# Reviewing a minibinder against SoxY

The binder covered two β-strands of SoxY, the thiosulfate oxidation carrier protein from Chlorobiales, along with neighbouring loops and part of its N-terminal region. It was a 69-residue minibinder whose first two strands paired with the target's backbone. All structures and binding effects described here were computed, and none was measured.

Target sequence: MNRRDFLKKTFFGAALASVFSKELFASWNEPAFKADSYEKAVQAVYGNQKLIPSDQITLDVPDMATNSSTVPLTITSSLKNAESIALFVEKNKSPLTLQYNLKGKMLPYISTRIKMRETGNVYAVVTAGGKHYVTSKLVKVSAEAC

Starting binder: DPDLELIEIQFQYDQIDFPIELQFEDGSELIIIGVEVEEVDGELVVKFWVRFEDEDGEYEYIEIELVLQ

Modelled complex:
Amino acid sequence: MNRRDFLKKTFFGAALASVFSKELFASWNEPAFKADSYEKAVQAVYGNQKLIPSDQITLDVPDMATNSSTVPLTITSSLKNAESIALFVEKNKSPLTLQYNLKGKMLPYISTRIKMRETGNVYAVVTAGGKHYVTSKLVKVSAEAC
Amino acid sequence: DPDLELIEIQFQYDQIDFPIELQFEDGSELIIIGVEVEEVDGELVVKFWVRFEDEDGEYEYIEIELVLQ
Repeated sequence: MNRRDFLKKTFFGAALASVFSKELFASWNEPAFKADSYEKAVQAVYGNQKLIPSDQITLDVPDMATNSSTVPLTITSSLKNAESIALFVEKNKSPLTLQYNLKGKMLPYISTRIKMRETGNVYAVVTAGGKHYVTSKLVKVSAEAC
Repeated sequence: DPDLELIEIQFQYDQIDFPIELQFEDGSELIIIGVEVEEVDGELVVKFWVRFEDEDGEYEYIEIELVLQ
């Protein structure tokens, strides 16, 4: 396979940062990314649809983060026909951290590192078959005692 | 380009510590190493620094540039 042609066909990604103008990307979900609570962020992304607890989502994140500015996490799913992955960090100022829409031949897999301001829940939501499934884990971050 | 597939990922830039790693069904990986924004001649230019790794472990670093109006 011609590597240059493969890359032209498979990657045409856009990353939106909250610092940039929202009008640069027409699909930017400003209400969701600007929401200041987990509940509001979920409402902005999923509306009145319910999140279904599921053990078919794996949220691999440490129980205790030794460096709260770079907490590793990996989200995977065995749900068939997964359509998207969303990551919420409850106690951050804007809980919706990432929204990844699966296209073409992408697996339901994302690995990255996040910043956590304080101890709180991390939620992974996977949309599959028009339904939204959720798992969560409480992640403790160090706090200075003095 | 009608032959391009769109990768759709949105995130809070100040809450992510790169890289962001994604996987394809064929065993290849796409790794977003970072994002940079520059202004060139009054236009915003967004550069993505990306590593593509095929199923055999061979890799290539790629810069992807979007010019925004």

Each trial applied swaps to the reference, meaning the best design up to that point, and was compared with it. Swaps always name binder positions.

## The paired strands

Trial 1 was I20S+V37L. Binder Ile20, in the second strand, had packed against target Ile110, while Val37 had no steady partner. The pair was predicted to weaken binding. Ser20 hydrogen-bonded to target Thr112 but left Ile110, binder Pro19 lost its own bond to Thr112, and Leu37 found no lasting contact. A small hydroxyl side chain was probably a poor replacement for hydrophobic packing.

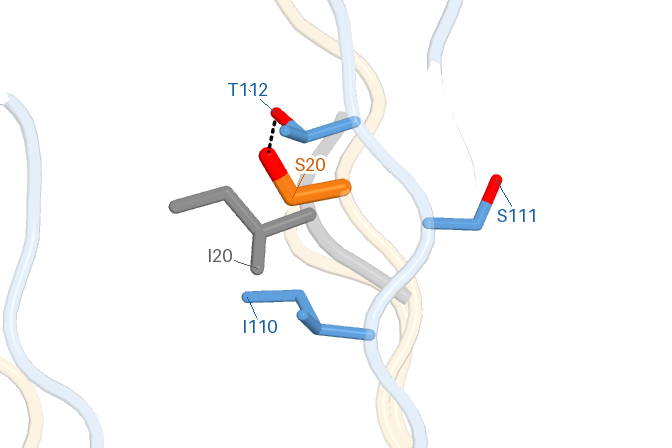
I20S beside target Ile110, Ser111 and Thr112, with the old side chain gray, the new one orange and target residues blue. Each close-up shows one of several predicted models, with close polar atoms joined by dashes; a bond that most other predictions lack is treated as absent in the text.

Trial 2, E5Q+F11I, changed binder Glu5, whose backbone bonded to target Lys9, and binder Phe11, which lay against target Ala15 and Leu98. Predicted affinity was about unchanged. Gln5 lost the backbone bond and only grazed the target. Ile11 kept Leu98 and reached target Val19, suggesting that this site did not need a ring.

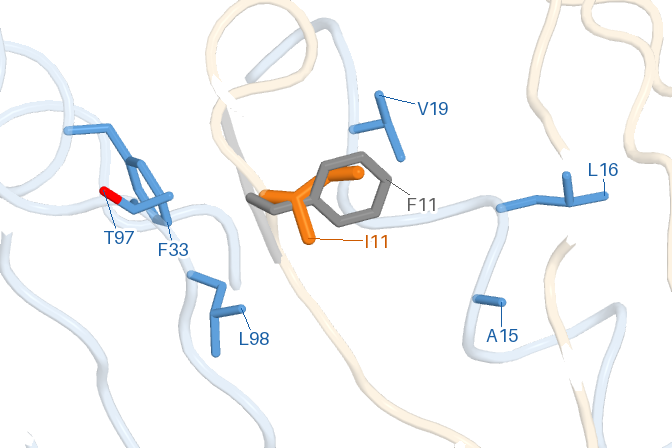
F11I near target Ala15, Val19 and Leu98.

In trial 3, E21L+L30P, binder Glu21 had offered a backbone bond to target Ser111, and Leu30 had no stable contact. The variant scored below the reference. Leu21 kept the bond and packed on Ser111, but the pose moved, and binder Ile9 and Ile16 came away from target Leu98 and Thr97, respectively. Proline lacks a backbone NH and may have disrupted the binder's third strand, although neither swap was tested alone.

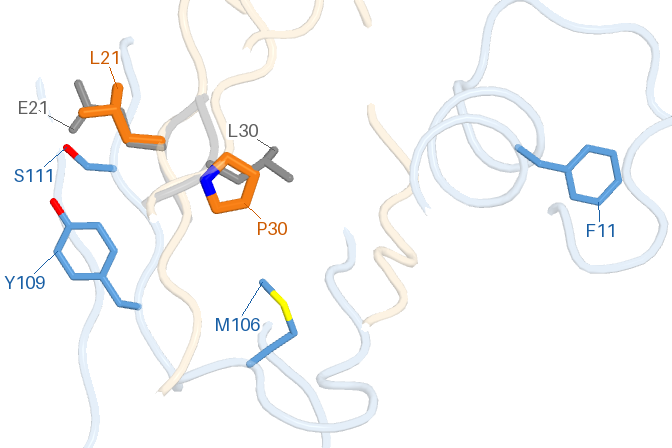
E21L+L30P with target Phe11, Met106, Tyr109 and Ser111.

Trial 4 combined Q10Y+L22Y. Binder Gln10 had hydrogen-bonded to target Ser27, Asn29 and Gln99 and rested on Trp28 and Phe33. Binder Leu22 had sat among target Tyr100, Met106 and Ile110. This design was less likely to bind, by the model. In a shifted pose, Tyr10 lost the Asn29 bond and Tyr22 lost Met106. Either ring may have been too bulky for its site.

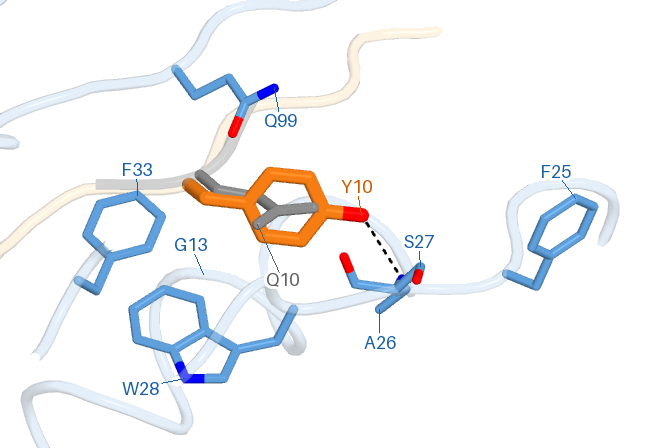
Q10Y among target Ser27, Trp28, Phe33 and Gln99.

## The N-terminal contacts and the hydrophobic patch

Trial 5 introduced I7W+F52Y. Binder Ile7 had only brushed target Thr10 and nearby residues, and binder Phe52 had leaned on target Phe6. The variant scored level with the reference. Trp7 reached target Phe11, Lys103 and Met106, while Tyr52 moved to target Arg3 and Leu7. Both sites seemed to have room for large rings, without evident reward.

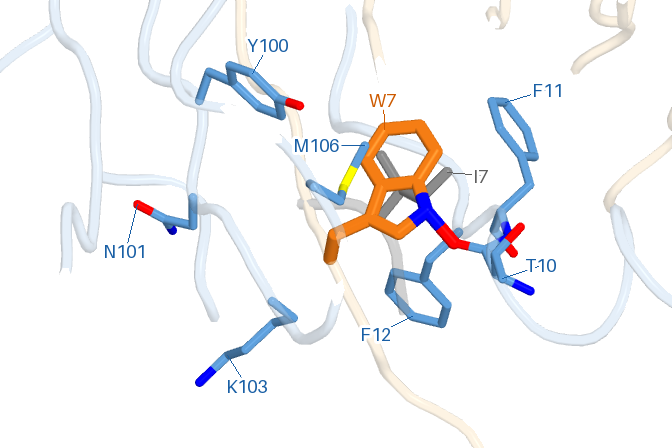
I7W near target Phe11, Lys103 and Met106.

Trial 6, F11L+L22I, replaced the binder's Phe11 ring on target Ala15 and Leu98 and its Leu22 on target Tyr100, Met106 and Ile110. Predicted binding hardly moved. Leu11 retained Leu98, and Ile22 retained Tyr100 and Ile110. Aliphatic side chains apparently sufficed, and losing Met106 was not in itself decisive.

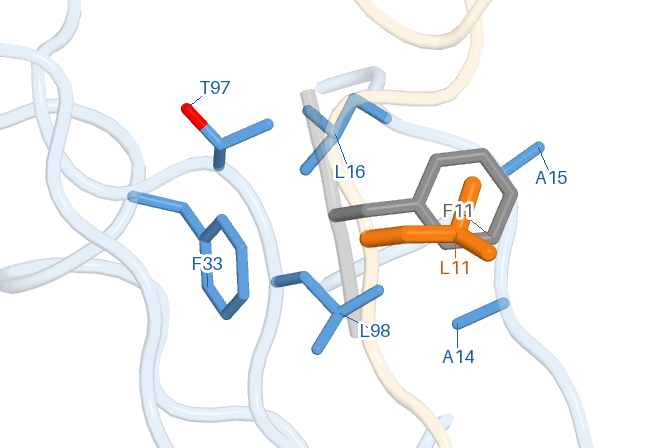
F11L near target Ala15 and Leu98.

## The loop between the strands

Trial 7 was D17N+E58L. Binder Asp17 had hydrogen-bonded to target Thr70 and both packed and paired with Arg113, whereas Glu58 had no regular partner. The design was about as likely to bind as the reference, by the model. The pose shifted, and Asn17 exchanged Thr70 for a backbone bond to target Thr112 while keeping Arg113. Leu58 stayed unengaged. The negative charge at 17 appeared dispensable.

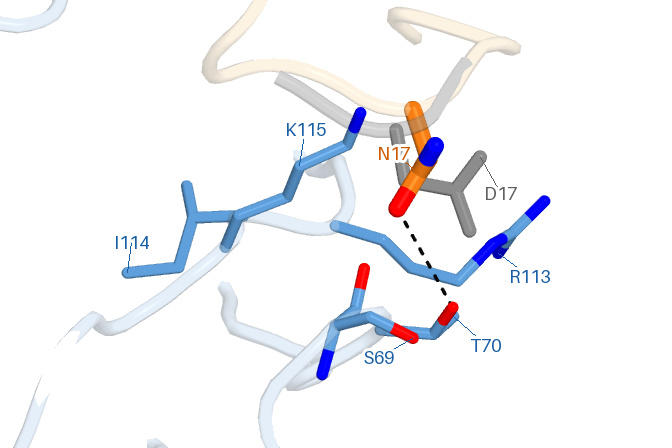
D17N beside target Thr70 and Arg113.

Trial 8, I16Q+I20K, altered binder Ile16, which rested on target Thr97, and Ile20, which rested on target Ile110. Predicted affinity decreased sharply. No reliable pose emerged, so new contacts could not be assigned. Making both side chains polar plausibly removed packing that secured the loop and the start of the second strand.

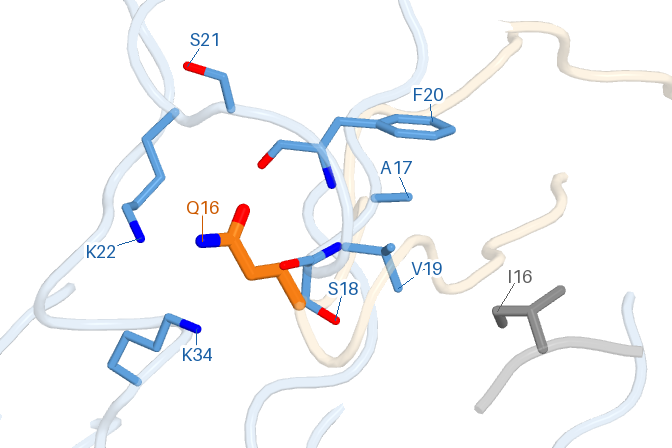
I16Q, with the variant laid onto the earlier pose, near target Ala17, Val19 and Phe20.

Trial 9 paired D17N+L22H, changing binder Asp17 at target Thr70 and Arg113, and Leu22 at target Tyr100, Met106 and Ile110. It scored below the reference. The pose moved, with Asn17 holding both its partners and His22 losing Ile110. Because D17N had been tolerated in trial 7, the polar histidine on a hydrophobic patch was the likelier cause.

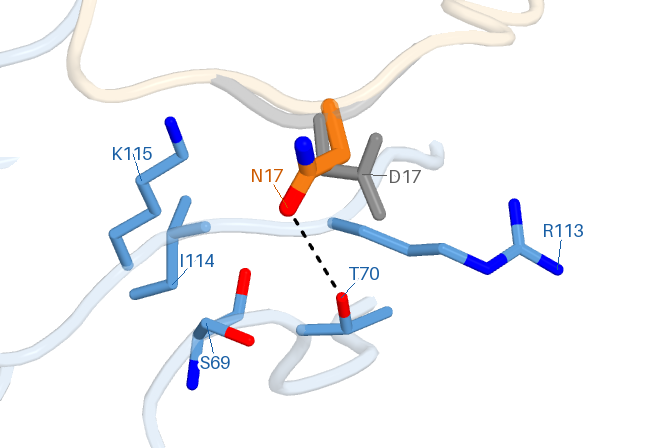
D17N with target Thr70, Arg113 and Lys115.

## Side chains along the strand edges

Trial 10 made E21I+W49Y. Binder Glu21 had met target Ser111 through its backbone, and Trp49 had no steady target contact. The pair was predicted to strengthen binding, and both swaps were carried into a new reference. Ile21 kept the backbone bond and packed against Ser111 and target Tyr109, while Tyr49 remained unengaged. A β-branched residue may have both steadied the strand and covered the tyrosine, though a contribution from W49Y could not be excluded.

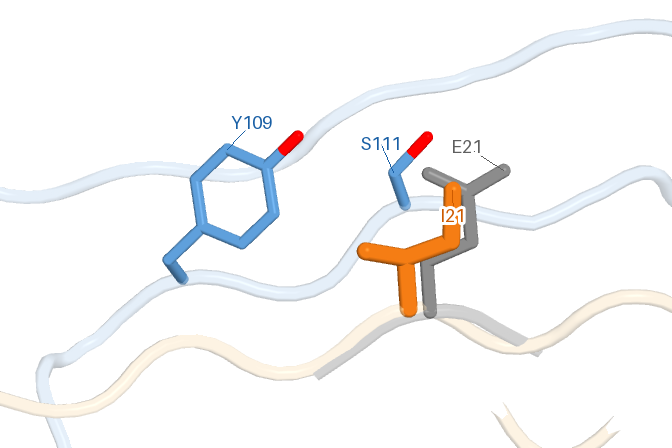
E21I beside target Tyr109 and Ser111.

In trial 11, F11W+E39W, binder Phe11 had been touching target Leu98, and Glu39 had no lasting partner. Predicted affinity stayed about the same. Trp11 kept Leu98 and added target Ala14, and Trp39 made no steady contact. Position 11 again seemed indifferent to the size of its hydrophobic side chain.

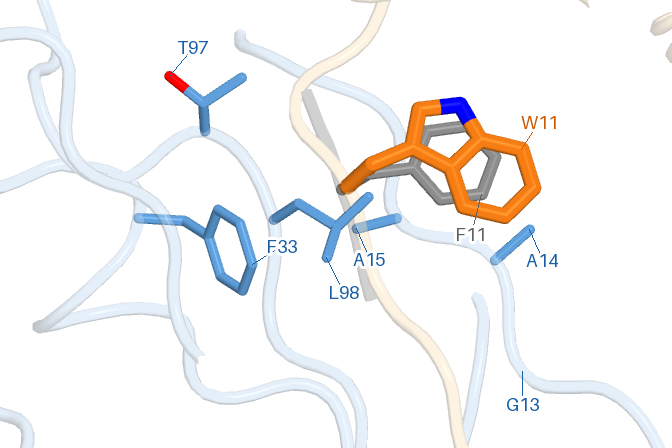
F11W near target Ala14 and Leu98.

Trial 12 was I7Q+I16S. In this reference, binder Ile7 had packed on target Thr10, Phe12 and Met106 and paired with the backbone of target Phe11. Binder Ile16 still lay on target Thr97. The variant was much less likely to bind, by the model, and had no trustworthy pose. A polar residue at 16 was the feature shared with trial 8, which pointed to Ile16, although each trial also removed another isoleucine.

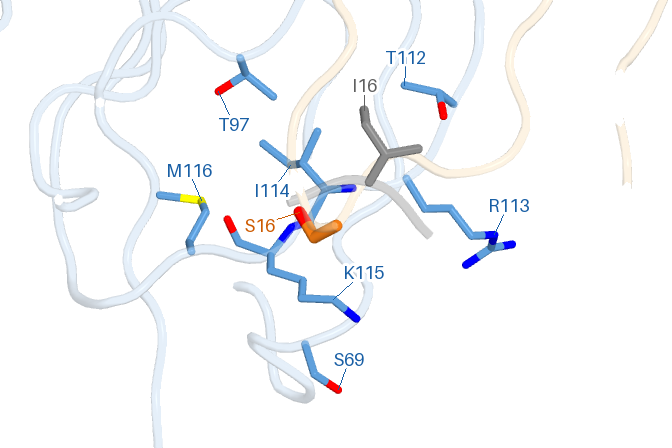
I16S, with the variant laid onto the earlier pose, near target Thr97, Arg113 and Ile114.

## The binder's sheet and its target-facing edge

Trial 13, F18H+F52G, changed binder Phe18, which grazed target Arg113, and Phe52, which packed on target Phe6. The swaps were predicted to weaken binding. His18 and Gly52 made only glancing contacts with those partners. Binder Ile21 also lost target Tyr109, and binder Leu22 lost target Met106. Glycine is a poor strand former, so these distant losses may have reflected a looser binder fold.

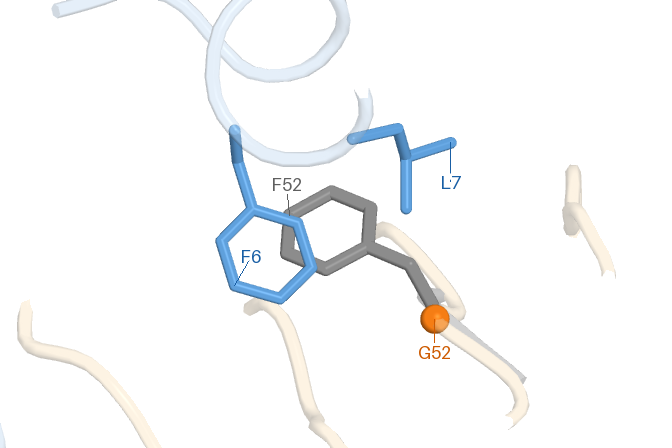
F52G near target Phe6 and Leu7.

Trial 14 introduced Q23F+F48D. Binder Gln23 had paired with target Leu107 and packed on it and Tyr109, while binder Phe48 had touched target Phe12. Predicted affinity decreased. Phe23 kept the backbone bond and Tyr109, but Asp48 had no steady partner, and the shifted pose lost contacts at binder positions 19, 21 and 22. A charge in place of a hydrophobic strand residue may have unsettled the sheet, though the new ring could also have mattered.

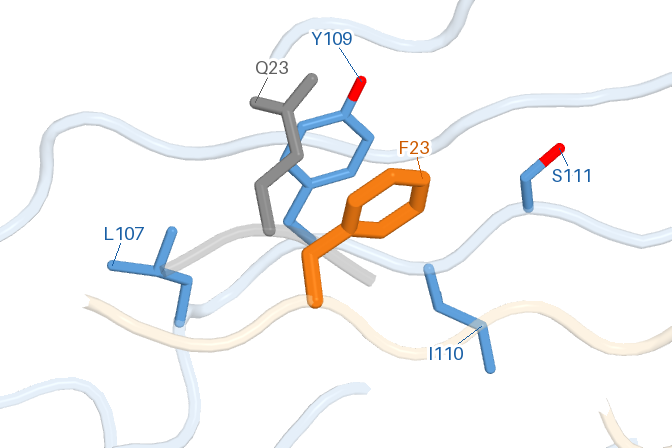
Q23F beside target Leu107 and Tyr109.

Trial 15 combined Q12T+I21F. Binder Gln12 had bonded to the backbones of target Phe33, Leu96 and Thr97, and Ile21 had covered target Tyr109 and Ser111. The design scored about even with the reference. Thr12 kept the Thr97 pairing and packing on Phe33, while Phe21 kept Ser111 but left Tyr109. A new salt bridge from binder Asp17 to target Arg113 may have offset the losses.

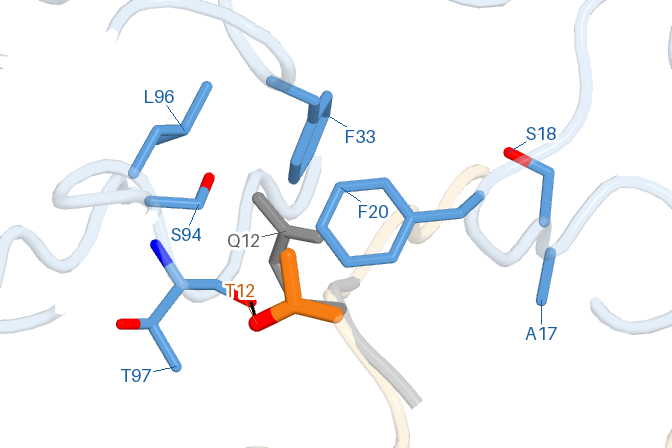
Q12T near target Phe33, Leu96 and Thr97.

Trial 16, I9A+F24M, replaced binder Ile9, on target Leu98 and Tyr100, and Phe24, on target Met106. The result was less likely to bind, by the model. Met24 preserved its contact, but Ala9 reached only Tyr100. Thinner hydrophobic cover over the target strand was a plausible cause, although the swaps were not separated.

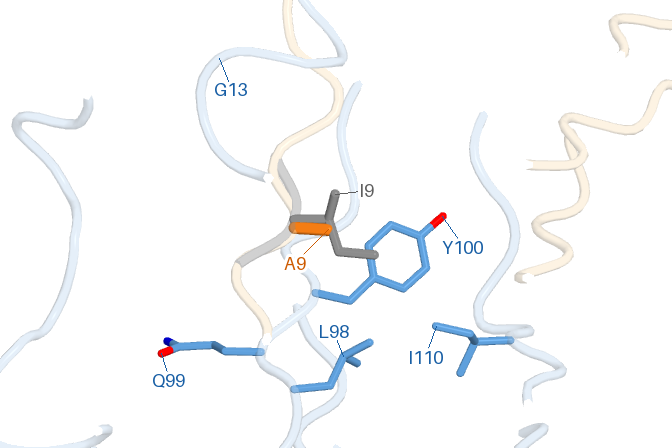
I9A near target Leu98, Tyr100 and Ile110.

## Charged and polar positions around the rim

Trial 17 was D17K+E63L. Binder Asp17 had contacted target Thr70 and Arg113, and Glu63 had no stable partner. Predicted affinity increased, and the reference took on both swaps. In a shifted pose, Lys17 left Thr70, kept Arg113 and bonded through its backbone to target Thr112. Binder Phe18 gained a backbone bond to Arg113, while Leu63 stayed unengaged.

Asn17 had made similar contacts without benefit, so the contacts did not fully explain the gain. A resettled loop, or less negative charge on this acidic binder, may have helped.

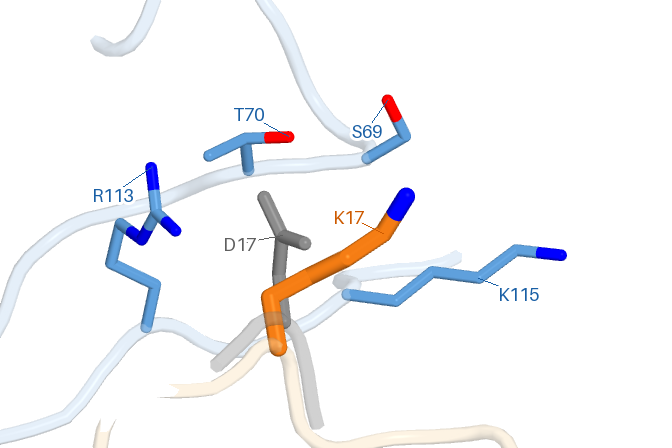
D17K beside target Thr70, Arg113 and Lys115.

Trial 18, Q23R+L66E, changed binder Gln23, at target Leu107 and Tyr109, and Leu66, which skimmed target Ala15. Predicted binding was essentially unaltered. Arg23 kept both partners and added a hydrogen bond to Tyr109, while Glu66 remained marginal. The pose moved, breaking binder Glu8's salt bridge to target Lys103 and binder Phe18's bond to target Arg113, so gains and losses may have cancelled.

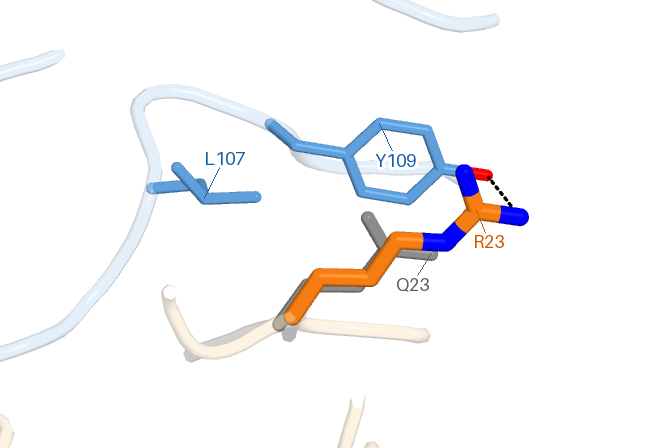
Q23R beside target Leu107 and Tyr109.

Trial 19 made F52Q+E60D. By then binder Phe52 had no steady target contact, and Glu60 only brushed target Arg3 and Leu7. The variant scored far below the reference. The pose shifted, with Gln52 packing on target Phe6 and Asp60 forming a salt bridge to Arg3. These added contacts did not explain the drop. Since tyrosine had been tolerated at 52 and glycine had accompanied a decline, a ring there may have supported the binder's own fold.

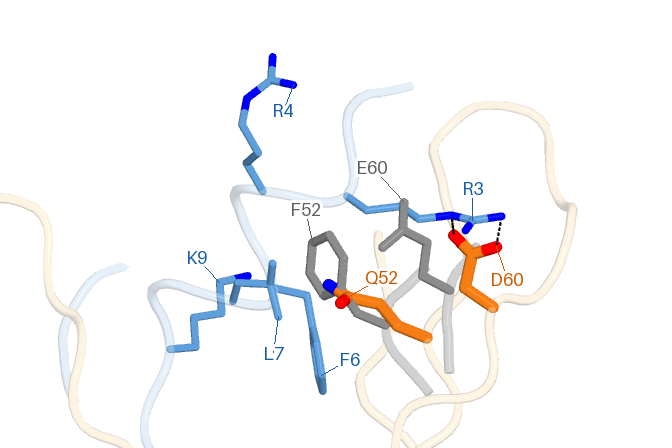
F52Q+E60D near target Arg3, Phe6 and Leu7.

## The resulting interface

The best design came from trial 17 and carried D17K+E21I+W49Y+E63L. It scored above the starting binder, and its interface was predicted with confidence.

Final binder: DPDLELIEIQFQYDQIKFPIILQFEDGSELIIIGVEVEEVDGELVVKFYVRFEDEDGEYEYILIELVLQ

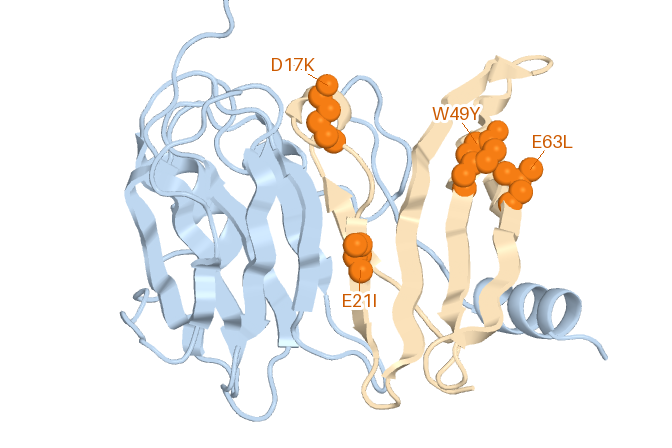
The whole final complex, with the target pale blue, the binder pale orange and side chains that differ from the start as orange spheres.

## What SoxY wants from a binder

The predictions favored backbone pairing on both sides of a hydrophobic patch. Binder positions 8, 10 and 12 paired with target Asn101, Gln99 and Thr97, and positions 17, 21, 23 and 25 with target Arg113, Ser111, Leu107 and Lys105. Binder Glu8 and Gln10 added polar contacts at target Lys103 and the Ser27 loop.

Between the strands, the predictions favored aliphatic side chains: binder Ile9 on target Leu98 and Tyr100, Ile16 on Thr97, Ile20 on Ile110, and leucine or isoleucine at 22 on Tyr100 and Ile110. Binder position 11 accepted every hydrophobic residue tried against target Leu98. Isoleucine at 21 and lysine at 17 were each part of a predicted gain, though neither was isolated from its companion swap.

The predictions argued against polar residues at binder positions 16, 20 and 22, alanine at 9, proline at 30, and loss of the rings at 48 and 52, each on the evidence of paired swaps. Extra contacts with the target's N-terminal region brought no reliable reward, so the model favored keeping the strand pairing, its hydrophobic cover and the binder's sheet intact.